The target is a phasin domain-containing protein from Sphingomonas.

Target sequence: MTDDNTASTAGQGQFHDRITEPARRAGEAMKASGEKMVEGGSTIGVRMIDQAEQNAREAFNAMREAAGAKDISEVMKIQGDYLREQSNRSMAQAREIGELIMQFGRDAVAPMKGGAGE

Starting binder sequence: MRRRSSRRRKRALEALLRFAIENGDPNPTAVVLLAMALEEAKEEFLRDLADRDPEDAEEEIEELEEEFEDFLRFVRRAAQ

Co-folded model of the target and the binder:
């Protein structure tokens, strides 16, 4: 049995295992990458924040449209349209971030510089 | 005029914000987690819409918007 000494955990049980702990590990990995990505890390972070803002605005728009809907059929249409748009938006957003990561990876890898200037 | 789901969403967003602050990692990971919590709240809102008072529905949306915008403002400042 595990000890009761898990005082520094952000949550207990299932939430910690499914959300908090994987998020912490991902955050540590991204933190290490950000420290190596000088100016590039700042650019990627800002782009992700802008994408999150866009996603939230579209979600709130869908909720407002649904609140004004007259019946369940209209609500389901609004939800379907939103899910379709969200899927397309997520793919475009992932490509956008991936291109930034690849671009900075090319710039950070200096095979052309061969240790010349350092 | 409290909603059960509105209270639960508020606590979930608050927990995500506190997690980001306490771990010193307010950047993309926290934004992704917030986005996931927001999507779950949106789906629950749509699912229960017919059972919800219209006035409480608008109030719930406004509360979620305010909390999300406050969190984004915090993350933008940390990203500078």
């Amino acid at each position: 049995m595990t000890d009761d000494n898990t005082a520094s955990t952000a949550g207990q049980g299932q939430f910690h295992d499914r959300i908090t702990e994987p998020a912490r590990r991902a955050g540590e990995a991204m933190k290490a990458s950000g420290e190596k990505m000088v100016e590039g890390g700042s650019t990627i972070g800002v782009r992700m924040i802008d994408q999150a803002e866009q996603n939230a605005r579209e979600a709130f728009n869908a909720m407002r449209e649904a609140a004004g809907a007259k019946d369940i059929s209209e609500v389901m249409k609004i939800q379907g349209d939103y899910l379709r748009e969200q899927s397309n938006r997520s793919m475009a957003q992932a490509r956008e971030i991936g291109e930034l990561i690849m671009q900075f990876g090319r710039d950070a890898v200096a095979p052309m510089k061969g240790g010349a200037g350092e | 005029m409290r909603r059960r789901s509105s209270r639960r969403r508020k606590r979930a967003l608050e927990a995500l914000l506190r997690f980001a602050i306490e771990n010193g990692d307010p950047n993309p990971t926290a934004v992704v987690l917030l986005a996931m919590a927001l999507e779950e709240a949106k789906e629950e809102f749509l699912r229960d819409l017919a059972d919800r008072d219209p006035e409480d529905a608008e109030e719930e949306i406004e509360e979620l918007e305010e909390e999300f915008e406050d969190f984004l403002r915090f993350v933008r400042r940390a990203a500078q």

All structures here are modelled, and every gain or loss in binding is a computed judgement of the modelled interface rather than a measurement.

## Variant 1: R76H

R76H, in the binder's third helix, gives a predicted loss against the starting design. The arginine packs on target I49 and forms salt bridges with target D50 and E53, whereas the histidine variant cannot be placed with confidence. Histidine is shorter and mostly uncharged, so it probably serves this acidic patch poorly. The starting sequence remains the working design.

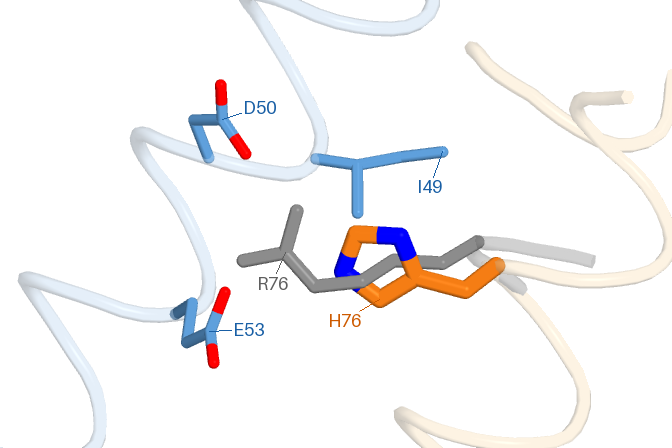
R76H beside target I49, D50 and E53, with the old side chain in gray, the new one in orange and target residues in blue. Here and below, any dashes link polar atoms that lie close in one sampled model; the description keeps to bonds found in a majority of the models.

## Variant 2: I61M

The predicted outcome of I61M, also in helix 3, is a loss. Binder I61 rests against target M63 and R64, and with methionine there no reliable bound arrangement emerges. Both side chains are hydrophobic, which suggests that the compact, branched shape of isoleucine matters here. I61 stays.

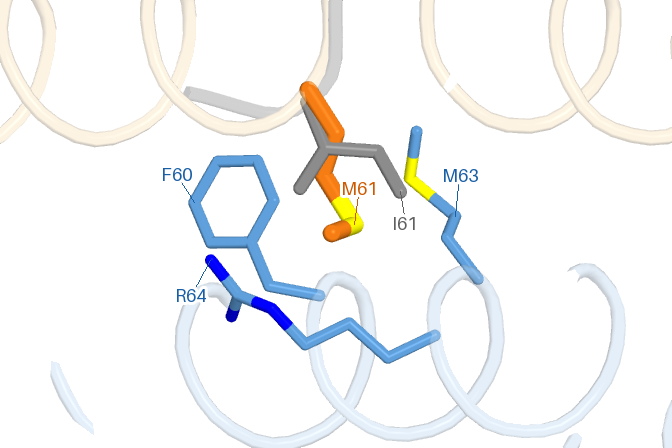
I61M laid onto the earlier pose, near target F60, M63 and R64.

## Variant 3: L38S

In helix 2, L38S brings a predicted loss. The leucine lies against target A56 and F60, a nonpolar surface that a small, polar serine would probably leave uncovered. The modelled complex becomes too uncertain to show what serine actually touches, and the replacement is dropped.

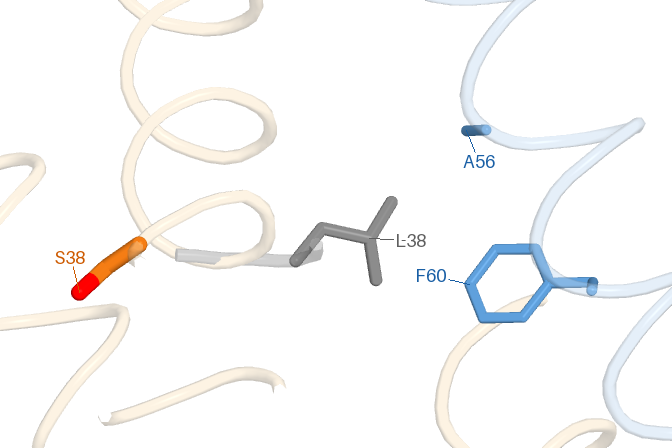
L38S laid onto the earlier pose, with target A56 and F60.

## Variant 4: L38Y/E62D

L38Y/E62D comes out as a predicted loss. Binder L38 covers target A56 and F60, while E62 in helix 3 only grazes target R64. The variant has no dependable pose. A rigid tyrosine ring may fit the leucine's site badly, although the shortened acid could also contribute. Neither replacement is kept.

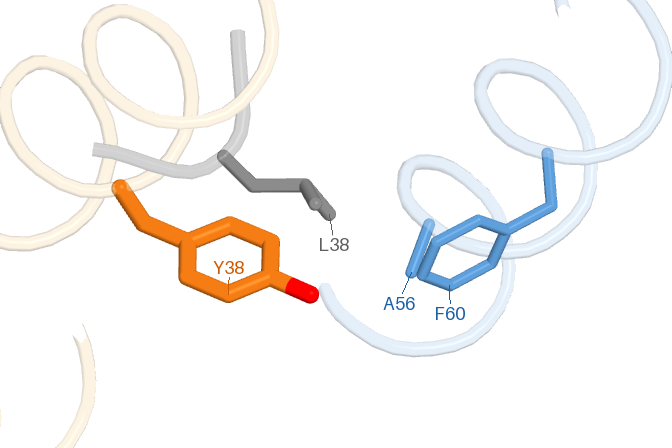
L38Y laid onto the earlier pose, against target A56 and F60.

## Variant 5: R76F

With R76F, the prediction is a loss. Phenylalanine could in principle pack on target I49, but it cannot reproduce the arginine's salt bridges to target D50 and E53, and the binder's placement becomes uncertain. Together with the histidine result, this suggests that the site favors a long, positively charged side chain. R76 is retained.

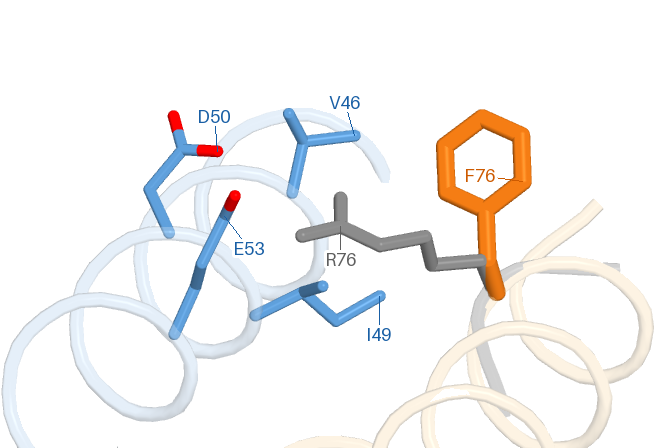
R76F among target V46, I49, D50 and E53.

## Variant 6: K42M

K42M, in helix 2, leaves predicted binding essentially unchanged. The lysine packs on target A59, M63 and Y82. In a shifted pose, methionine keeps A59 and M63 but gives up Y82. Lysine's hydrocarbon stem therefore seems more useful here than its charge. The working design keeps K42.

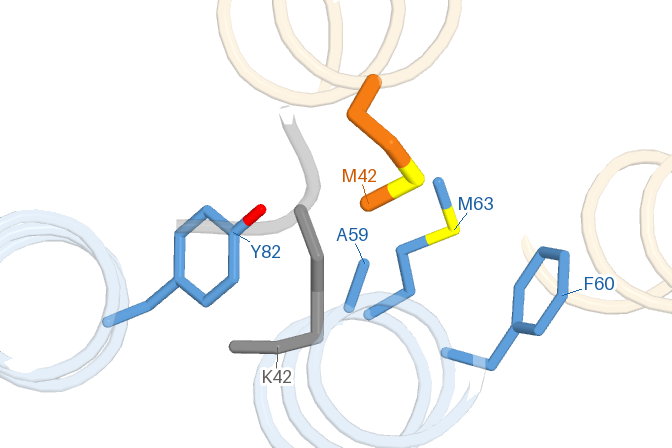
K42M with target A59, F60, M63 and Y82, the old binder laid onto the new pose.

## Variant 7: V75L

V75L, in helix 3, produces a large predicted gain. Valine and leucine both pack on target I49, but the pose shifts: binder K42 gains a hydrogen bond to target Q79, and binder F68 loses contact with target A56. Leucine reaches farther and is better suited to helices, so it may seat the binder more favorably, though the contacts alone do not explain so large an effect. This variant becomes the working design.

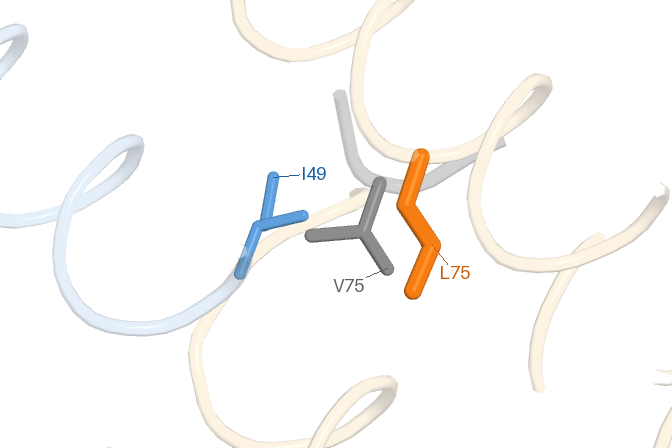
V75L next to target I49.

## Variant 8: E39A/F45W

A large predicted loss follows E39A/F45W, both in helix 2. In the working design, E39 hydrogen-bonds to target Y82 and Q86 and packs on Y82, while F45 lies on target M63. Alanine cannot make those hydrogen bonds, and tryptophan needs more room. With no trustworthy pose, the two effects cannot be separated, and both replacements are discarded.

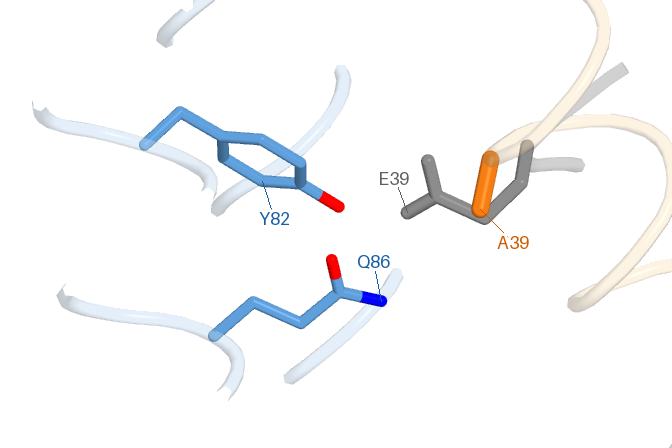
E39A laid onto the earlier pose, near target Y82 and Q86.

## Variant 9: L46Q/E65V

L46Q/E65V registers a large predicted loss. L46, in helix 2, only brushes target A66 and Q79. E65, in helix 3, packs on target F60 and forms a salt bridge with target R64. The variant's binding mode is unresolved. Valine's lack of reach and of a polar tip is a plausible cause, but the glutamine may share responsibility. The working design stands.

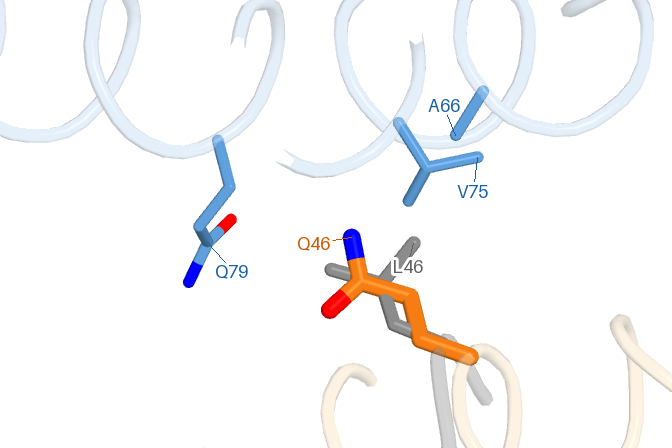
L46Q laid onto the earlier pose, with target A66, V75 and Q79.

## Variant 10: F45L

On its own, F45L causes a large predicted loss. The binder's phenylalanine packs on target M63, and the leucine variant finds no convincing position on the target. Aromatic rings pair well with methionine's polarizable sulfur, and the smaller leucine presumably cannot supply the same broad face. F45 remains.

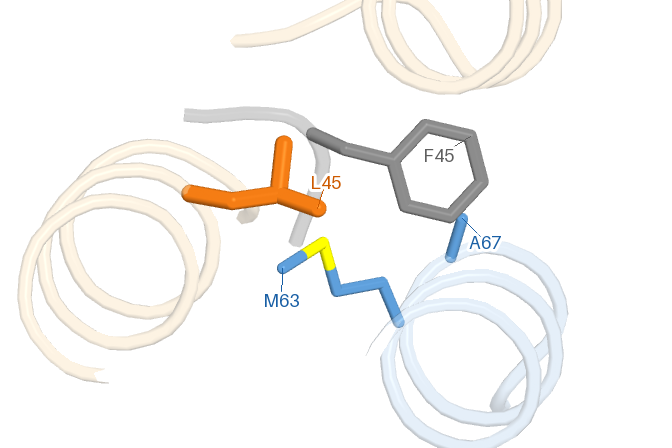
F45L beside target M63 and A67.

## Variant 11: K42Q/L72F

K42Q/L72F yields a predicted gain. Glutamine keeps the lysine's packing on target M63 and Y82 and its hydrogen bond to Q79, but lets go of A59. In helix 3, F72 retains the leucine's contacts with target A52 and E53 and extends to A56. As the pose shifts, binder L46 settles against target Q79 and binder E39 parts from target Y82.

Small alanines plausibly leave room for a ring to lie across the target helix, although neither replacement can be credited alone. Both enter the working design.

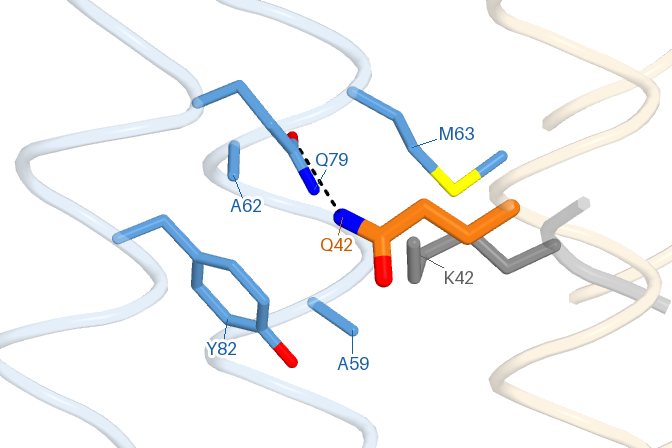
K42Q with target A59, A62, M63, Q79 and Y82, the old binder laid onto the new pose.

## Variant 12: L33R/E58R/E62D

For L33R/E58R/E62D, the result is a large predicted loss. None of the original residues holds a steady target contact in the working design, and R33, in helix 2, makes none either. In helix 3, R58 skims target R64 and A67, while D62 forms a salt bridge with R64. The pose moves, bringing binder I61 onto target F60.

These added contacts do not account for the loss. Repulsion between binder R58 and target R64 is one possibility, and disturbed packing within the binder is another. The replacements are set aside.

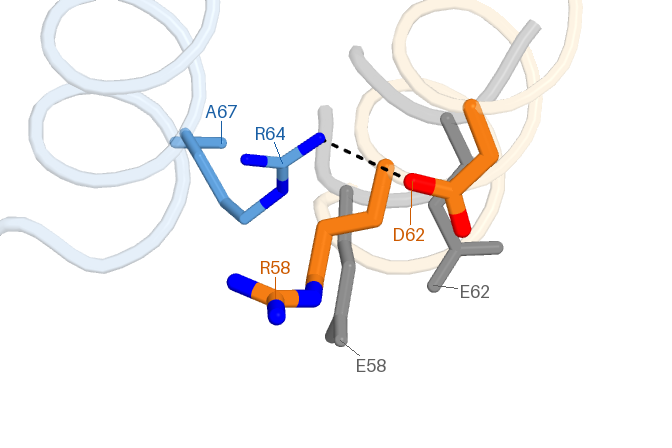
E58R and E62D near target R64 and A67, the old binder laid onto the new pose.

## Variant 13: L38F/L49I

The helix 2 pair L38F/L49I leads to a large predicted loss. F38 touches target A56, A59 and F60, just as the leucine does. I49 in the binder keeps target A66 and A67 and adds V75, and the shifted pose brings binder A50 against target I72. The contacts offer no clear explanation. A ring at 38 may be an awkward fit, as suspected for tyrosine, or isoleucine's branching may strain the helix. Both leucines stay.

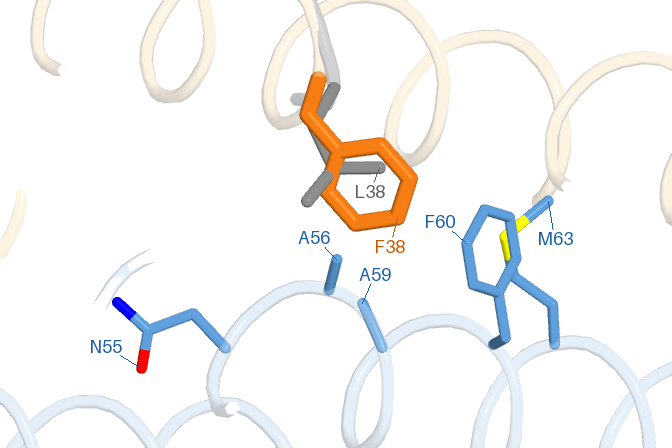
L38F among target N55, A56, A59, F60 and M63.

## Variant 14: F45Q

F45Q incurs a large predicted loss. A flexible, polar amide replaces the ring that covers target M63, and the complex can no longer be modelled with confidence. Since leucine also fares badly, the likely requirement is a large aromatic surface, beyond simple hydrophobicity. The working design is unchanged.

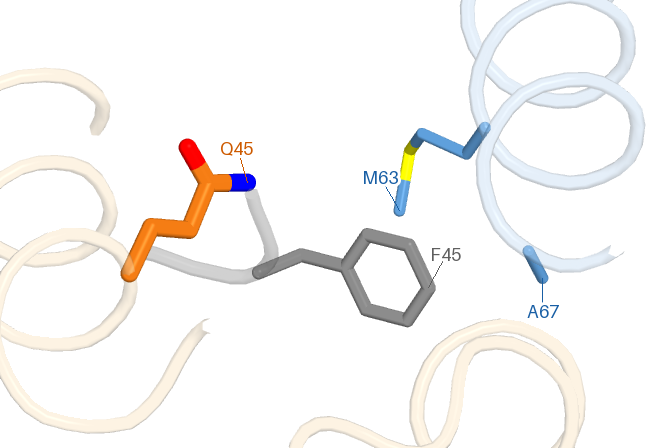
F45Q laid onto the earlier pose, by target M63 and A67.

## Variant 15: S6R/F45W

S6R/F45W makes no appreciable difference to predicted binding. Position 6, in helix 1, has no lasting target contact as serine or arginine. W45 keeps target M63 and reaches A67 in an adjusted pose, consistent with a preference for aromatic side chains. This casts suspicion on E39A in variant 8, although the surrounding sequence has changed since then. Neither replacement is adopted.

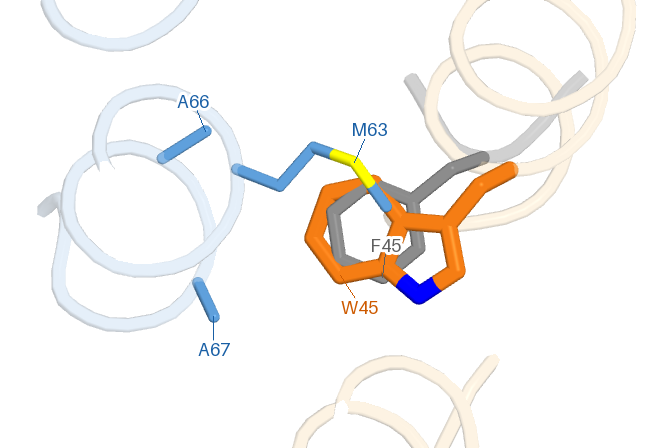
F45W with target M63, A66 and A67, the old binder laid onto the new pose.

## Variant 16: N27L/V31I/A35E

N27L/V31I/A35E, along helix 2, delivers a predicted gain, with a shift in pose. L27 keeps the asparagine's contact with target G45 and adds I49. I31 packs on target M48 and I49, as the valine does. Where A35 has no steady partner, E35 lies on target A52 and hydrogen-bonds to N55.

Fuller nonpolar coverage around target I49 and a polar tip that reaches N55 could both help, but their shares are unknown. All three replacements join the working design.

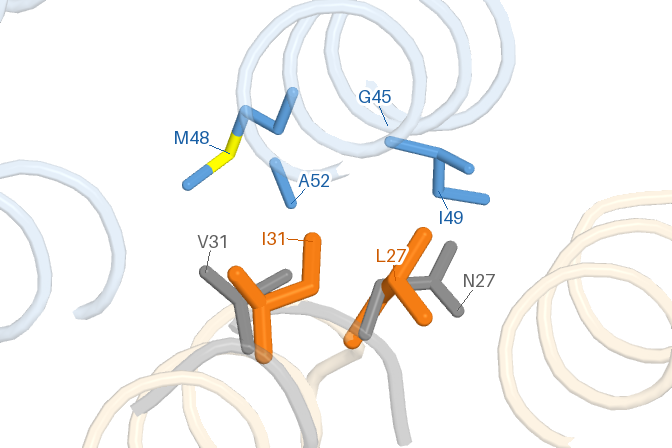
V31I and N27L with target G45, M48, I49 and A52, the old binder laid onto the new pose.

## Variant 17: E35Q/E39D/E65Q

Predicted binding holds level with E35Q/E39D/E65Q. Q35 gives up the glutamate's hold on target A52 and N55, only grazing N55 and Q86. D39 loses the packing that E39 now makes on target F15 and merely brushes Q86. Q65 stays on target F60 and exchanges the salt bridge to R64 for a hydrogen bond. The pose shifts, and binder L33 meets target A23.

These charges and contacts seem individually negotiable, unless opposing effects cancel. The working design keeps its glutamates.

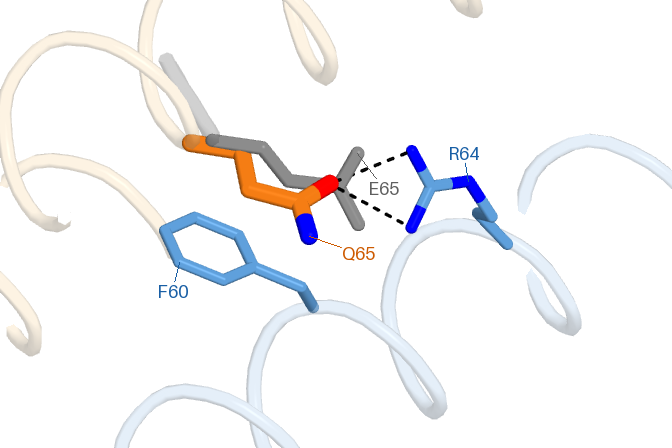
E65Q with target F60 and R64, the old binder laid onto the new pose.

## Variant 18: A50P

A50P is neutral in the prediction. Neither alanine nor proline makes a persistent target contact at this helix 2 position. Proline usually disrupts helices, but it may be tolerated here because it follows L49, the last residue of the helix to grip the target. It is not carried forward.

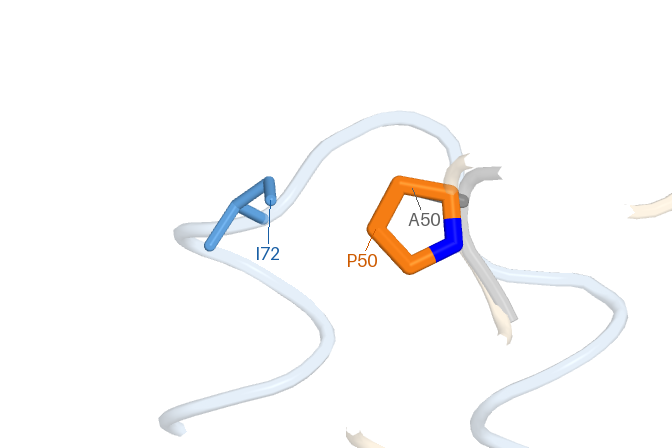
A50P near target I72.

## The resulting design

The best design overall is variant 16, which carries N27L/V31I/A35E/K42Q/L72F/V75L. It shows a large predicted gain over the start and has a confidently modelled interface.

Final binder sequence: MRRRSSRRRKRALEALLRFAIENGDPLPTAIVLLEMALEEAQEEFLRDLADRDPEDAEEEIEELEEEFEDFFRFLRRAAQ

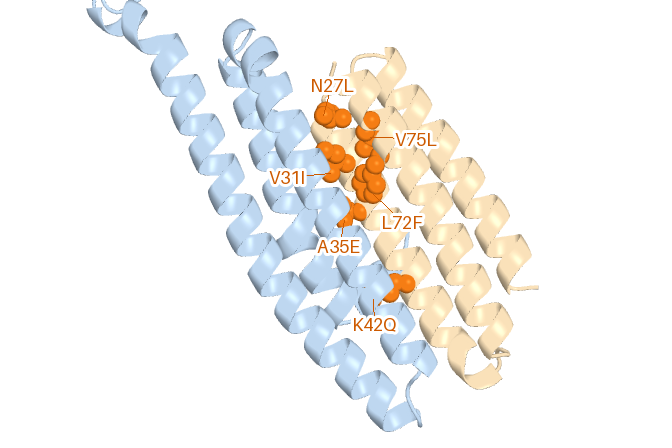
The final complex, with the target in pale blue, the binder in pale orange and side chains that differ from the start as orange spheres.

## What the target wants

The predictions favor a binder that lays helices 2 and 3 along the target's largely nonpolar helical face, from G45 to A67. At one end, binder L27, I31 and L75 gather around target I49, and leucine at 75 is the only replacement to give a predicted gain by itself. In the middle, binder F72 spans target A52, E53 and A56, while L38, L64 and F68 meet target F60. Farther along, target M63 is best served by an aromatic residue at binder position 45 and isoleucine at 61, with binder L49 covering target A66 and A67.

Among polar contacts, the predictions most clearly favor arginine at binder position 76, facing target D50 and E53. Binder E58 and E65 pair with target R64, and binder E35 hydrogen-bonds to target N55, though glutamine appears tolerable at 35 and 65. Position 42 accepts long side chains, charged or not, against target M63.

The replacements to avoid are histidine or phenylalanine at 76, leucine or glutamine at 45, methionine at 61 and serine at 38. Rings at 38, alanine at 39, arginine at 58 and valine at 65 are also suspect, but appear only alongside other replacements. Added contacts do not reliably bring a predicted gain, so the better guide is how well each side chain's shape and polarity match the patch it faces.